The target is a winged helix-turn-helix domain-containing protein from Serratia.

Target sequence: MKEITYGYLLGDDIKVDIGLGAITKMYFSRRLNYYTAEAIFIGDTAMQLLVYLLERAEHKVVTYSDILHDVWDQRDLVSSYKRLNQVISELRDKLEYVGLPSDFIITIRGQGYQINRTQAIKCLYSKLVVSGEDESTTHAL

Starting binder sequence: MLFRVRAGDEVFEVRRDDGDEPSDEDIEEAYREVRYEARRISPRLFALVLSFLRHLFRLLRRRR

A model of the two together, with the target as the first chain:
């Protein structure tokens, strides 16, 4: 059995889907039999930055230079502090639109960024099981 | 049941008798409706709707 991370669940109701480039706010009520979602799309660089922060910056600051190297340089993109700031600003706007607080991504002046731990972060795994059907995608690391 | 996925100005929506929680058969029927409508919605919305249905299906099967 193989599992591949395809996204993240933030709190109970915000899904990050890496492959689709989408962030989805979900509105579920089993009692009222109501299942709706509103999605926005973000660009590939913004998604890669978001994933990088979710994987590495929950419990520590990730530095500007590590971000520029790992998100831009490793993807053959021209890196700069200006471009990083633009993508962070875009990302903050999109996350705020789906209901995350404006301080979900914290700037640590002179150092880099950190994720605010006020939201639970759960990895979502795709299933590559031979028998097909399967389980919850809410496995915590 | 009201099932709706919105992405910008595009919406996919299915409404059914709201008396009961969706069964596995209701979910499978929703998949068929999405495939039937695939030519009328954008590929991005189609993929998003399928992703959302998979998530919902797993959530509703979760028990205990």
């Amino acid at each position: 059995m193989k599992e591949i991370t395809y996204g993240y669940l933030l709190g109970d109701d915000i899904k990050v889907d890496i492959g689709l480039g989408a962030i989805t706010k979900m509105y579920f009520s089993r009692r009222l039999n109501y299942y709706t979602a509103e999605a926005i799309f973000i660009g590939d660089t913004a998604m890669q930055l978001l994933v990088y922060l979710l994987e590495r910056a929950e419990h520590k600051v990730v530095t500007y230079s590590d971000i520029l190297h790992d998100v831009w340089d490793q993807r053959d993109l021209v890196s700069s502090y200006k471009r990083l700031n633009q993508v962070i600003s875009e990302l903050r706007d999109k996350l705020e639109y789906v209901g995350l607080p404006s301080d979900f991504i914290i700037t640590i002046r002179g150092q880099g960024y950190q994720i605010n731990r006020t939201q639970a972060i759960k990895c979502l795994y795709s299933k590559l099981v031979v028998s097909g059907e399967d389980e919850s995608t809410t496995h915590a690391l | 049941m009201l099932f709706r996925v919105r992405a910008g100005d595009e919406v996919f929506e299915v409404r059914r008798d709201d008396g009961d929680e969706p069964s596995d058969e209701d979910i499978e029927e929703a998949y068929r409706e999405v495939r039937y409508e695939a030519r009328r919605i954008s590929p991005r919305l189609f993929a998003l709707v399928l992703s959302f249905l998979r998530h919902l299906f797993r959530l509703l099967r979760r028990r205990r």

All structures and binding outcomes described here are computational predictions, not measurements.

The first trial, D20G+H55V, makes little difference to the calculation, so the starting binder remains the template, the best design so far. G20 keeps the backbone hydrogen bond to the target's N33, which needs no side chain. V55 still meets the target's F28 but trades M26 for L141, while the binder's L56 loses touch with F28.

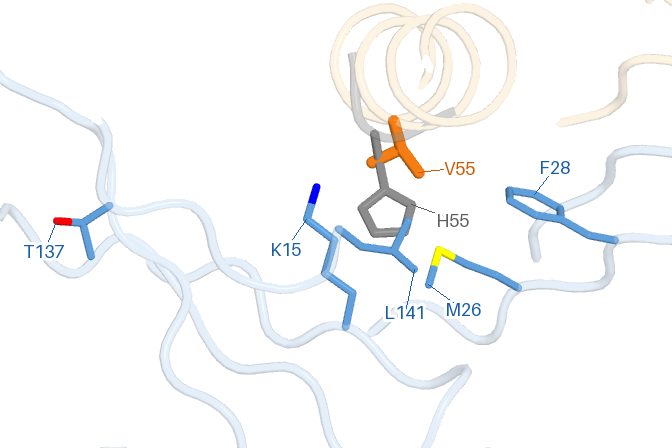
H55V beside target K15, M26, F28, T137 and L141, with the old side chain gray, the new one orange and target residues blue. These views use one predicted model apiece and draw its polar contacts as dashes; a bond that most other predictions lack is treated as absent in the text.

E21P+R58G leaves the prediction about level. The binder's E21 forms a salt bridge with the target's R30, which proline replaces with simple packing, and R58 only grazes the target's Y6. Neither charge appears essential to this template.

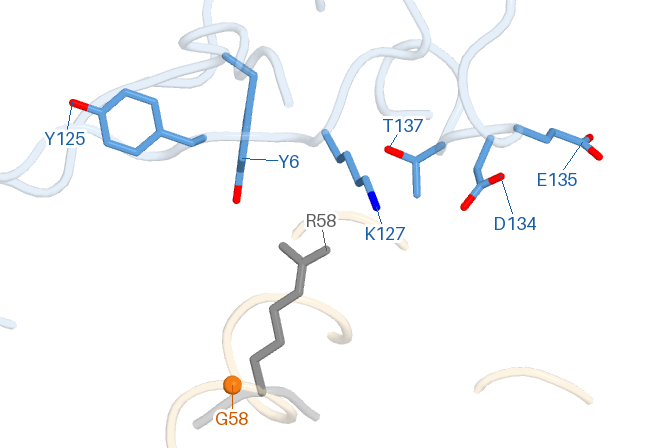
R58G near target Y6, Y125, K127, D134, E135 and T137.

L2A+F52K is strongly disfavored by the calculation, and no reliable binding mode emerges. In the template, L2 lies against the target's Y34 and T36, while F52 sits among its M26, F28, Y35, T36 and A37. Alanine could still make the backbone hydrogen bonds of L2, so a charge in the largely nonpolar site of F52 is the likelier problem, though the changes are not separated.

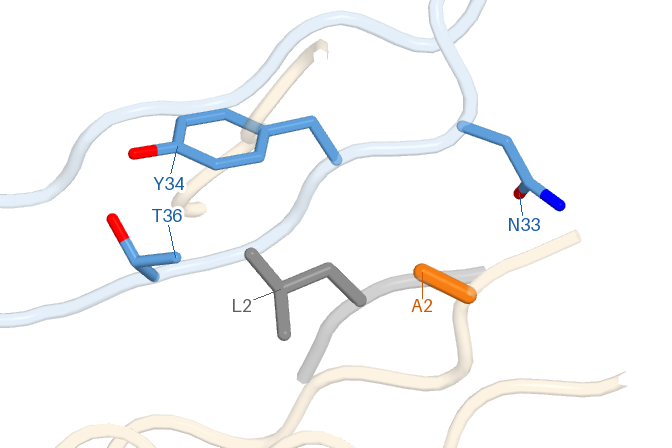
L2A laid onto the template's pose, with target N33, Y34 and T36.

The calculation also strongly disfavors R4L+F52W, and cannot place the binder with confidence. The binder's R4 pairs with the target's Y35 and A37 through its backbone, as leucine also could, and its side chain touches T36. Tryptophan keeps position 52 aromatic but may be too bulky for the space that phenylalanine fills.

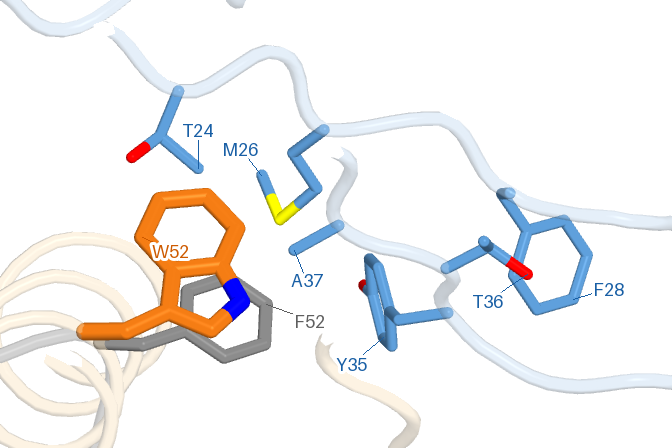
F52W among target T24, M26, F28, Y35, T36 and A37.

M1G+L48E is heavily disfavored, leaving the complex without a dependable structure. Glycine removes the side chain that touches the target's N33 and Y35. Glutamate brings a carboxylate to where L48 covers the target's A39 and F41, a nonpolar surface that would offer little compensation for stripping water from a charge.

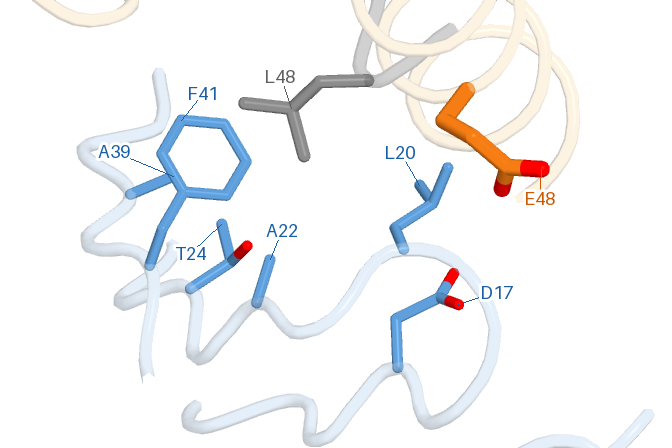
L48E laid onto the template's pose, with target D17, L20, A22, T24, A39 and F41.

L2V+F3I is favored by the calculation and becomes the template. V2 retains the backbone hydrogen bonds to the target's N33 and Y35 and the contact with Y34, but leaves T36. I3, like the phenylalanine before it, only brushes Y35. The binder's V5 now reaches the target's A37, while its loop loses the D20 bond to N33, the E21 salt bridge and the P22 contact with Y35. These contacts hardly explain the gain. Valine and isoleucine are β-branched and suit strands, so they may steady the binder strand that pairs with the target.

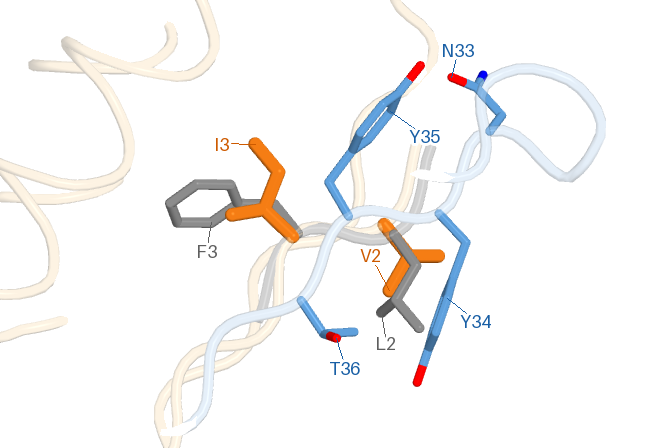
L2V+F3I alongside target N33, Y34, Y35 and T36.

R58E+L60Y is disfavored. Position 58 loses its faint contact with the target's Y6. Where L60 simply touches the target's Y35, tyrosine adds a hydrogen bond to it and also reaches R30, and the binder's P22 returns to Y35. The added contacts do not account for the decline, though the charge reversal at 58 may contribute.

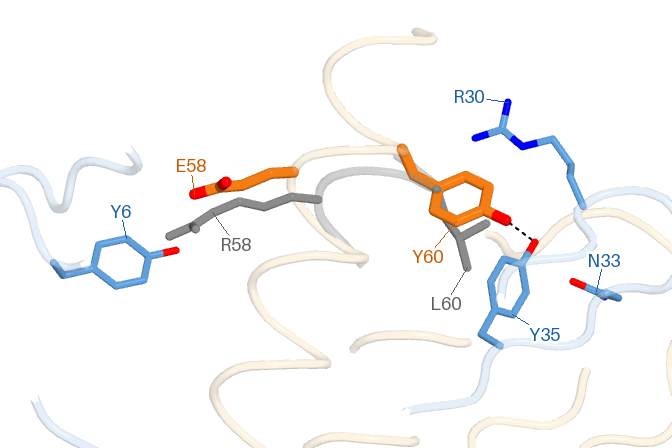
R58E+L60Y with target Y6, R30, N33 and Y35.

The calculation likewise disfavors R4E+R6N. Both positions keep their backbone pairing with the target strand, and N6 still touches the target's E38. E4 exchanges contact with the target's T36 for a hydrogen bond to Y34. Removing both arginines and adding an acid near E38 may worsen the electrostatics, or asparagine may suit the strand poorly.

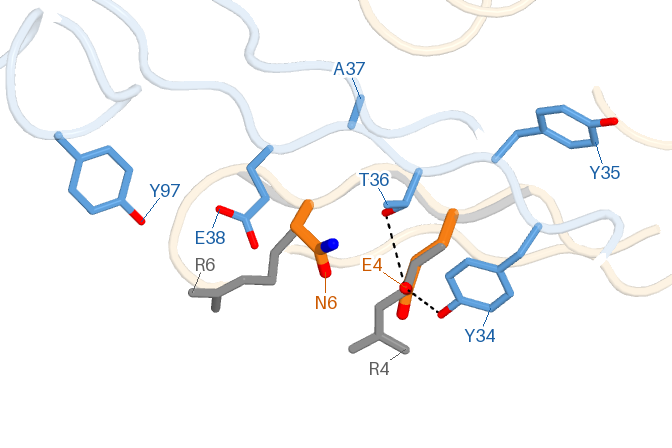
R4E+R6N facing target Y34, Y35, T36, A37, E38 and Y97.

L48V+H55V is favored, and both changes enter the template. The shorter V48 keeps the target's A39 and F41 but no longer reaches L20. V55 stays on the target's M26, leaves F28 and picks up K15 and L141. The binder's R58 also meets L141, while L60 slips from Y35 and R63 approaches the target's like-charged R30. Compact nonpolar side chains may seat the helix better. Since H55V is neutral alongside D20G, the benefit may depend on L48V or on the combination.

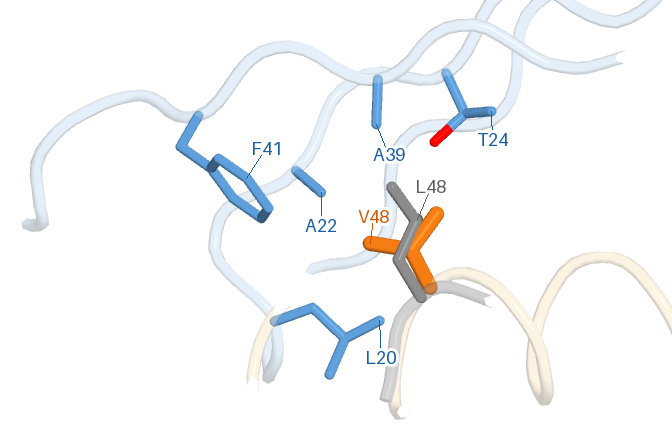
L48V near target L20, A22, T24, A39 and F41.

With L59N+L60V, the design is disfavored by the calculation. The binder's L59 rests against the target's F28 and R30 and makes a backbone hydrogen bond to R30, whereas asparagine only skims F28. V60 loses a marginal contact with the target's Y35. The binder's loop regains some contacts, but its R4 leaves T36 and its R58 leaves L141. Position 59 seems to need a longer, nonpolar side chain.

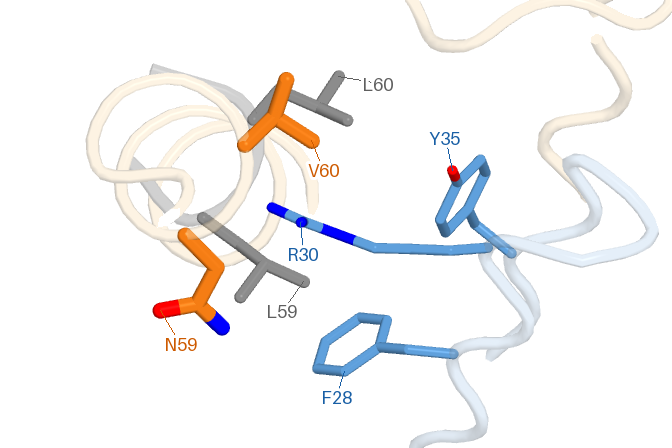
L59N+L60V with target F28, R30 and Y35.

V5W+R58I is strongly disfavored and yields no trustworthy arrangement of the chains. The template's V5 touches the target's A37, and its R58 touches L141. A large indole in the middle of the pairing strand could crowd either the interface or the binder's own core, but an effect of I58 cannot be excluded.

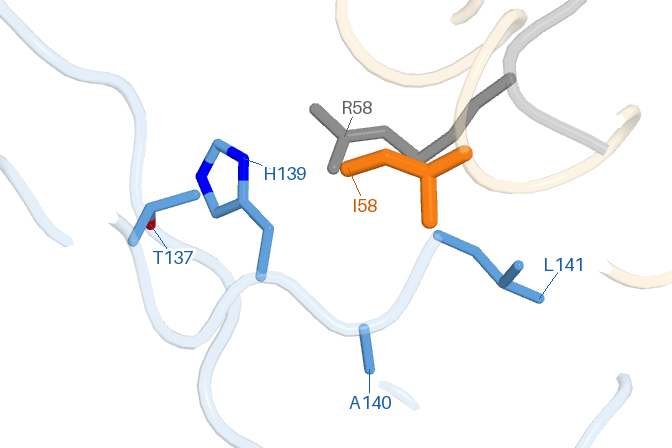
R58I laid onto the template's pose, with target T137, H139, A140 and L141.

The calculation is essentially indifferent to R6S+R54K, and the template stands. S6 gives up side-chain contact with the target's E38 but preserves the backbone bonds to A37 and A39. K54 loses only a glancing contact with the target's Y6, and the binder's A7 and L60 gain contacts with A39 and Y35. Position 6 appears to contribute mainly through its backbone.

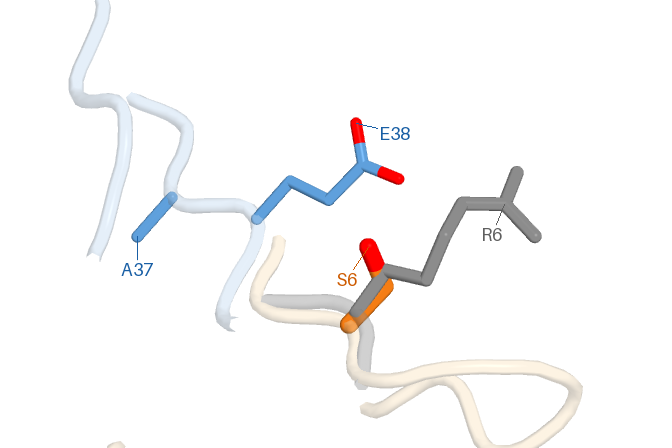
R6S beside target A37 and E38.

M1Q+F52L is sharply disfavored, and the binder's placement becomes uncertain. M1 has only a light hold on the target's N33 and Y35 in this template, so suspicion falls on position 52. Leucine is nonpolar, but probably cannot fill the site between the target's M26, F28 and Y35 as a flat phenyl ring does.

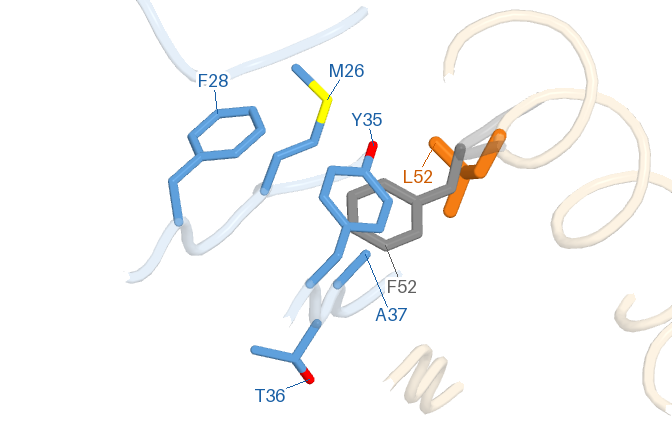
F52L among target M26, F28, Y35, T36 and A37.

The calculation strongly disfavors R44Q+L56Q. The contacts look unchanged, with Q44 still against the target's F41 and Q56 against F28 and Y35, so the cause may lie in their chemistry. A polar amide is a poor substitute for leucine beside these aromatic rings, and Q44 lacks the positive charge that can interact well with a ring such as F41.

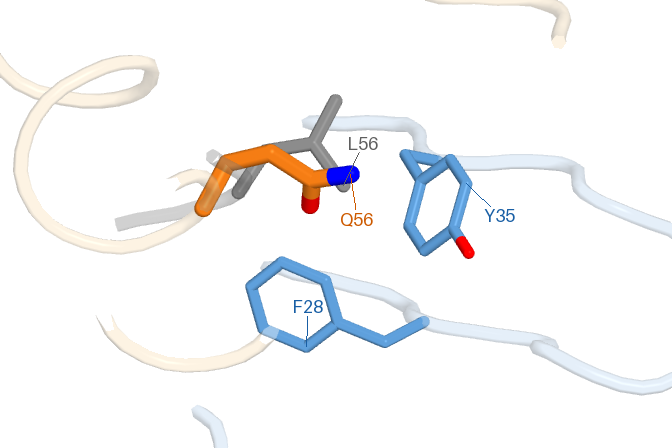
L56Q beside target F28 and Y35.

P22L+R44K is neither favored nor disfavored and is not carried forward. Position 22 has no lasting contact with the target as either residue. K44 lies against the target's F41 as arginine does, suggesting that either long, positive side chain can serve.

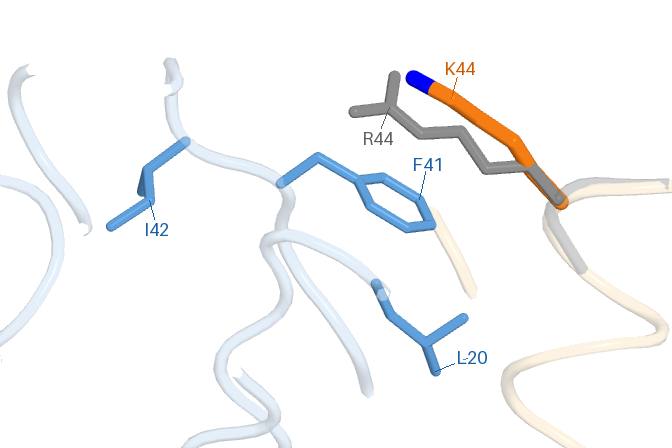
R44K near target L20, F41 and I42.

S51Y+F52L is disfavored by the calculation, and the binder shifts on the target. The small S51 hydrogen-bonds to the target's K15 and D17, whereas tyrosine keeps a bond to K15, loses D17 and leans on L20. L52 leaves the target's M26, F28, Y35 and T36 and lies along T24, A37, E38 and A39. New contacts form, including a backbone bond from the binder's G8 to A39, but those of its V5, A7 and A47 are lost. Again, leucine does not appear to reproduce the fit of F52.

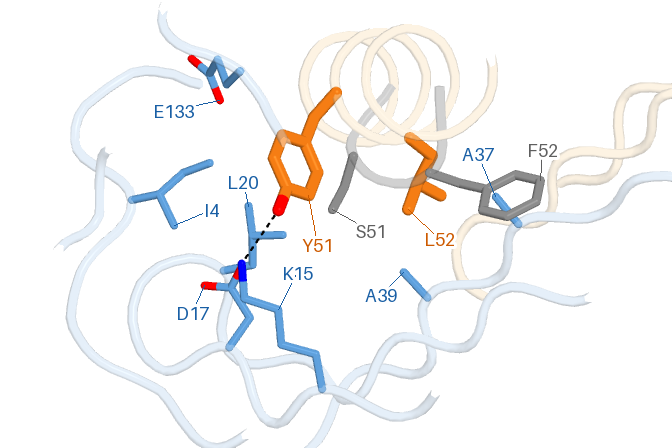
S51Y+F52L with target I4, K15, D17, L20, A37, A39 and E133.

The calculation favors P22L+L59M, which becomes the new template. L22 now touches the target's Y35 and makes a backbone hydrogen bond to N33. M59 keeps the target's F28 and trades R30 for Y35, while the binder's S51 loses some hydrogen bonding and V55 leaves K15. Flexible methionine may fit the aromatic surface well. P22L makes no steady contact when paired with R44K, so the two present changes may cooperate around Y35.

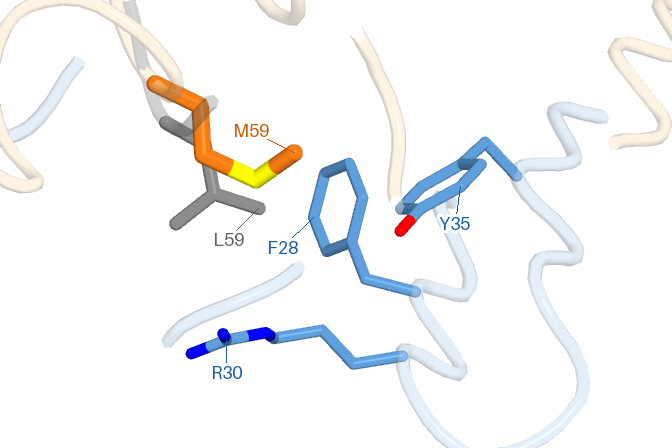
L59M beside target F28, R30 and Y35.

E21P+F57R has no clear effect on the calculation, and the template is kept. Position 21 only grazes the target's N33 before and after, and position 57 has no persistent target contact. The binder's D20 regains its backbone bond to N33 without evident benefit.

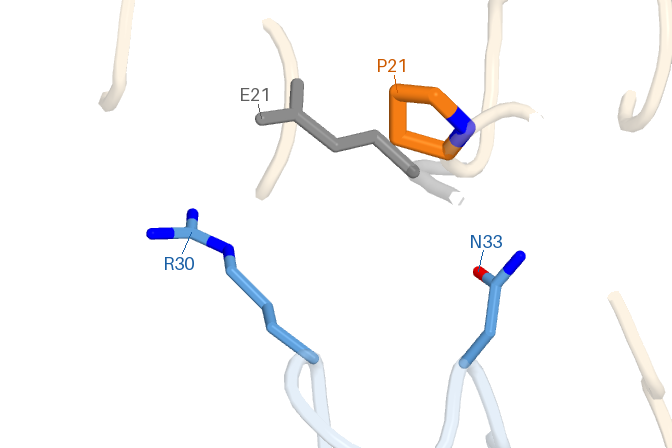
E21P near target R30 and N33.

L22Y+L56P is strongly disfavored by the calculation, which finds no convincing complex. Both leucines touch the target's Y35, and L56 also covers F28. Proline lacks the backbone NH needed within a helix and probably distorts this part of the binder, although the larger Y22 could also interfere.

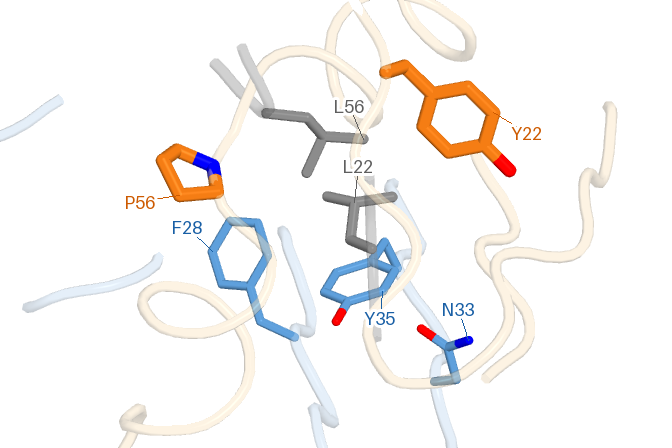
L22Y+L56P laid onto the template's pose, with target F28, N33 and Y35.

The best design carries L2V+F3I+P22L+L48V+H55V+L59M. It is strongly favored over the starting binder, and its interface is predicted with confidence.

Final binder sequence: MVIRVRAGDEVFEVRRDDGDELSDEDIEEAYREVRYEARRISPRLFAVVLSFLRVLFRMLRRRR

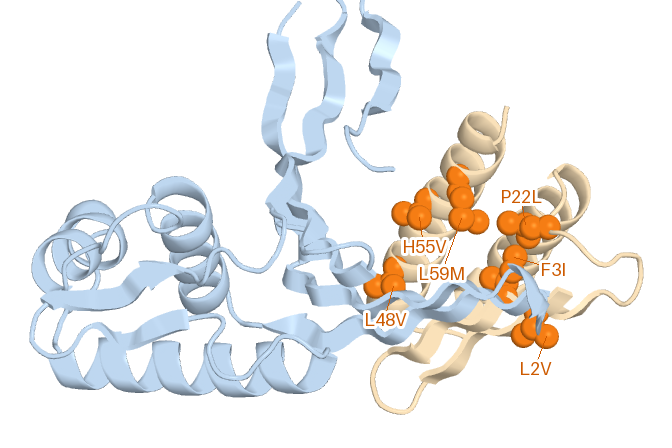
The final complex, with the target pale blue, the binder pale orange and the side chains that differ from the start as orange spheres.

For this target, the predictions favor a binder that combines strand pairing with a nonpolar helix face. Binder positions 2, 4 and 6 pair through their backbones with the target's N33, Y35, A37 and A39. The preferred strand has β-branched residues at 2, 3 and 5 and arginine at 4, while 6 tolerates serine.

On the helix, the predictions favor phenylalanine at 52, against the target's M26, F28 and Y35, as every design that replaces it is disfavored. Around it, the preferred set has valine at 48 over A39 and F41, valine at 55 by M26 and L141, and leucine at 56 and methionine at 59 against F28 and Y35. Leucine at 22 adds cover to Y35 from the loop. At the edge, serine at 51 bonds to the target's K15, and arginine or lysine at 44 lies against F41. Positions 21, 54 and 57 appear permissive.

Although the changes were all tried in pairs, the predictions argue against charged or polar side chains at 48, 52, 56 and 59, bulky rings at 5 and 51, and proline within the helix. Additional hydrogen bonds or salt bridges at the rim do not reliably improve predicted binding.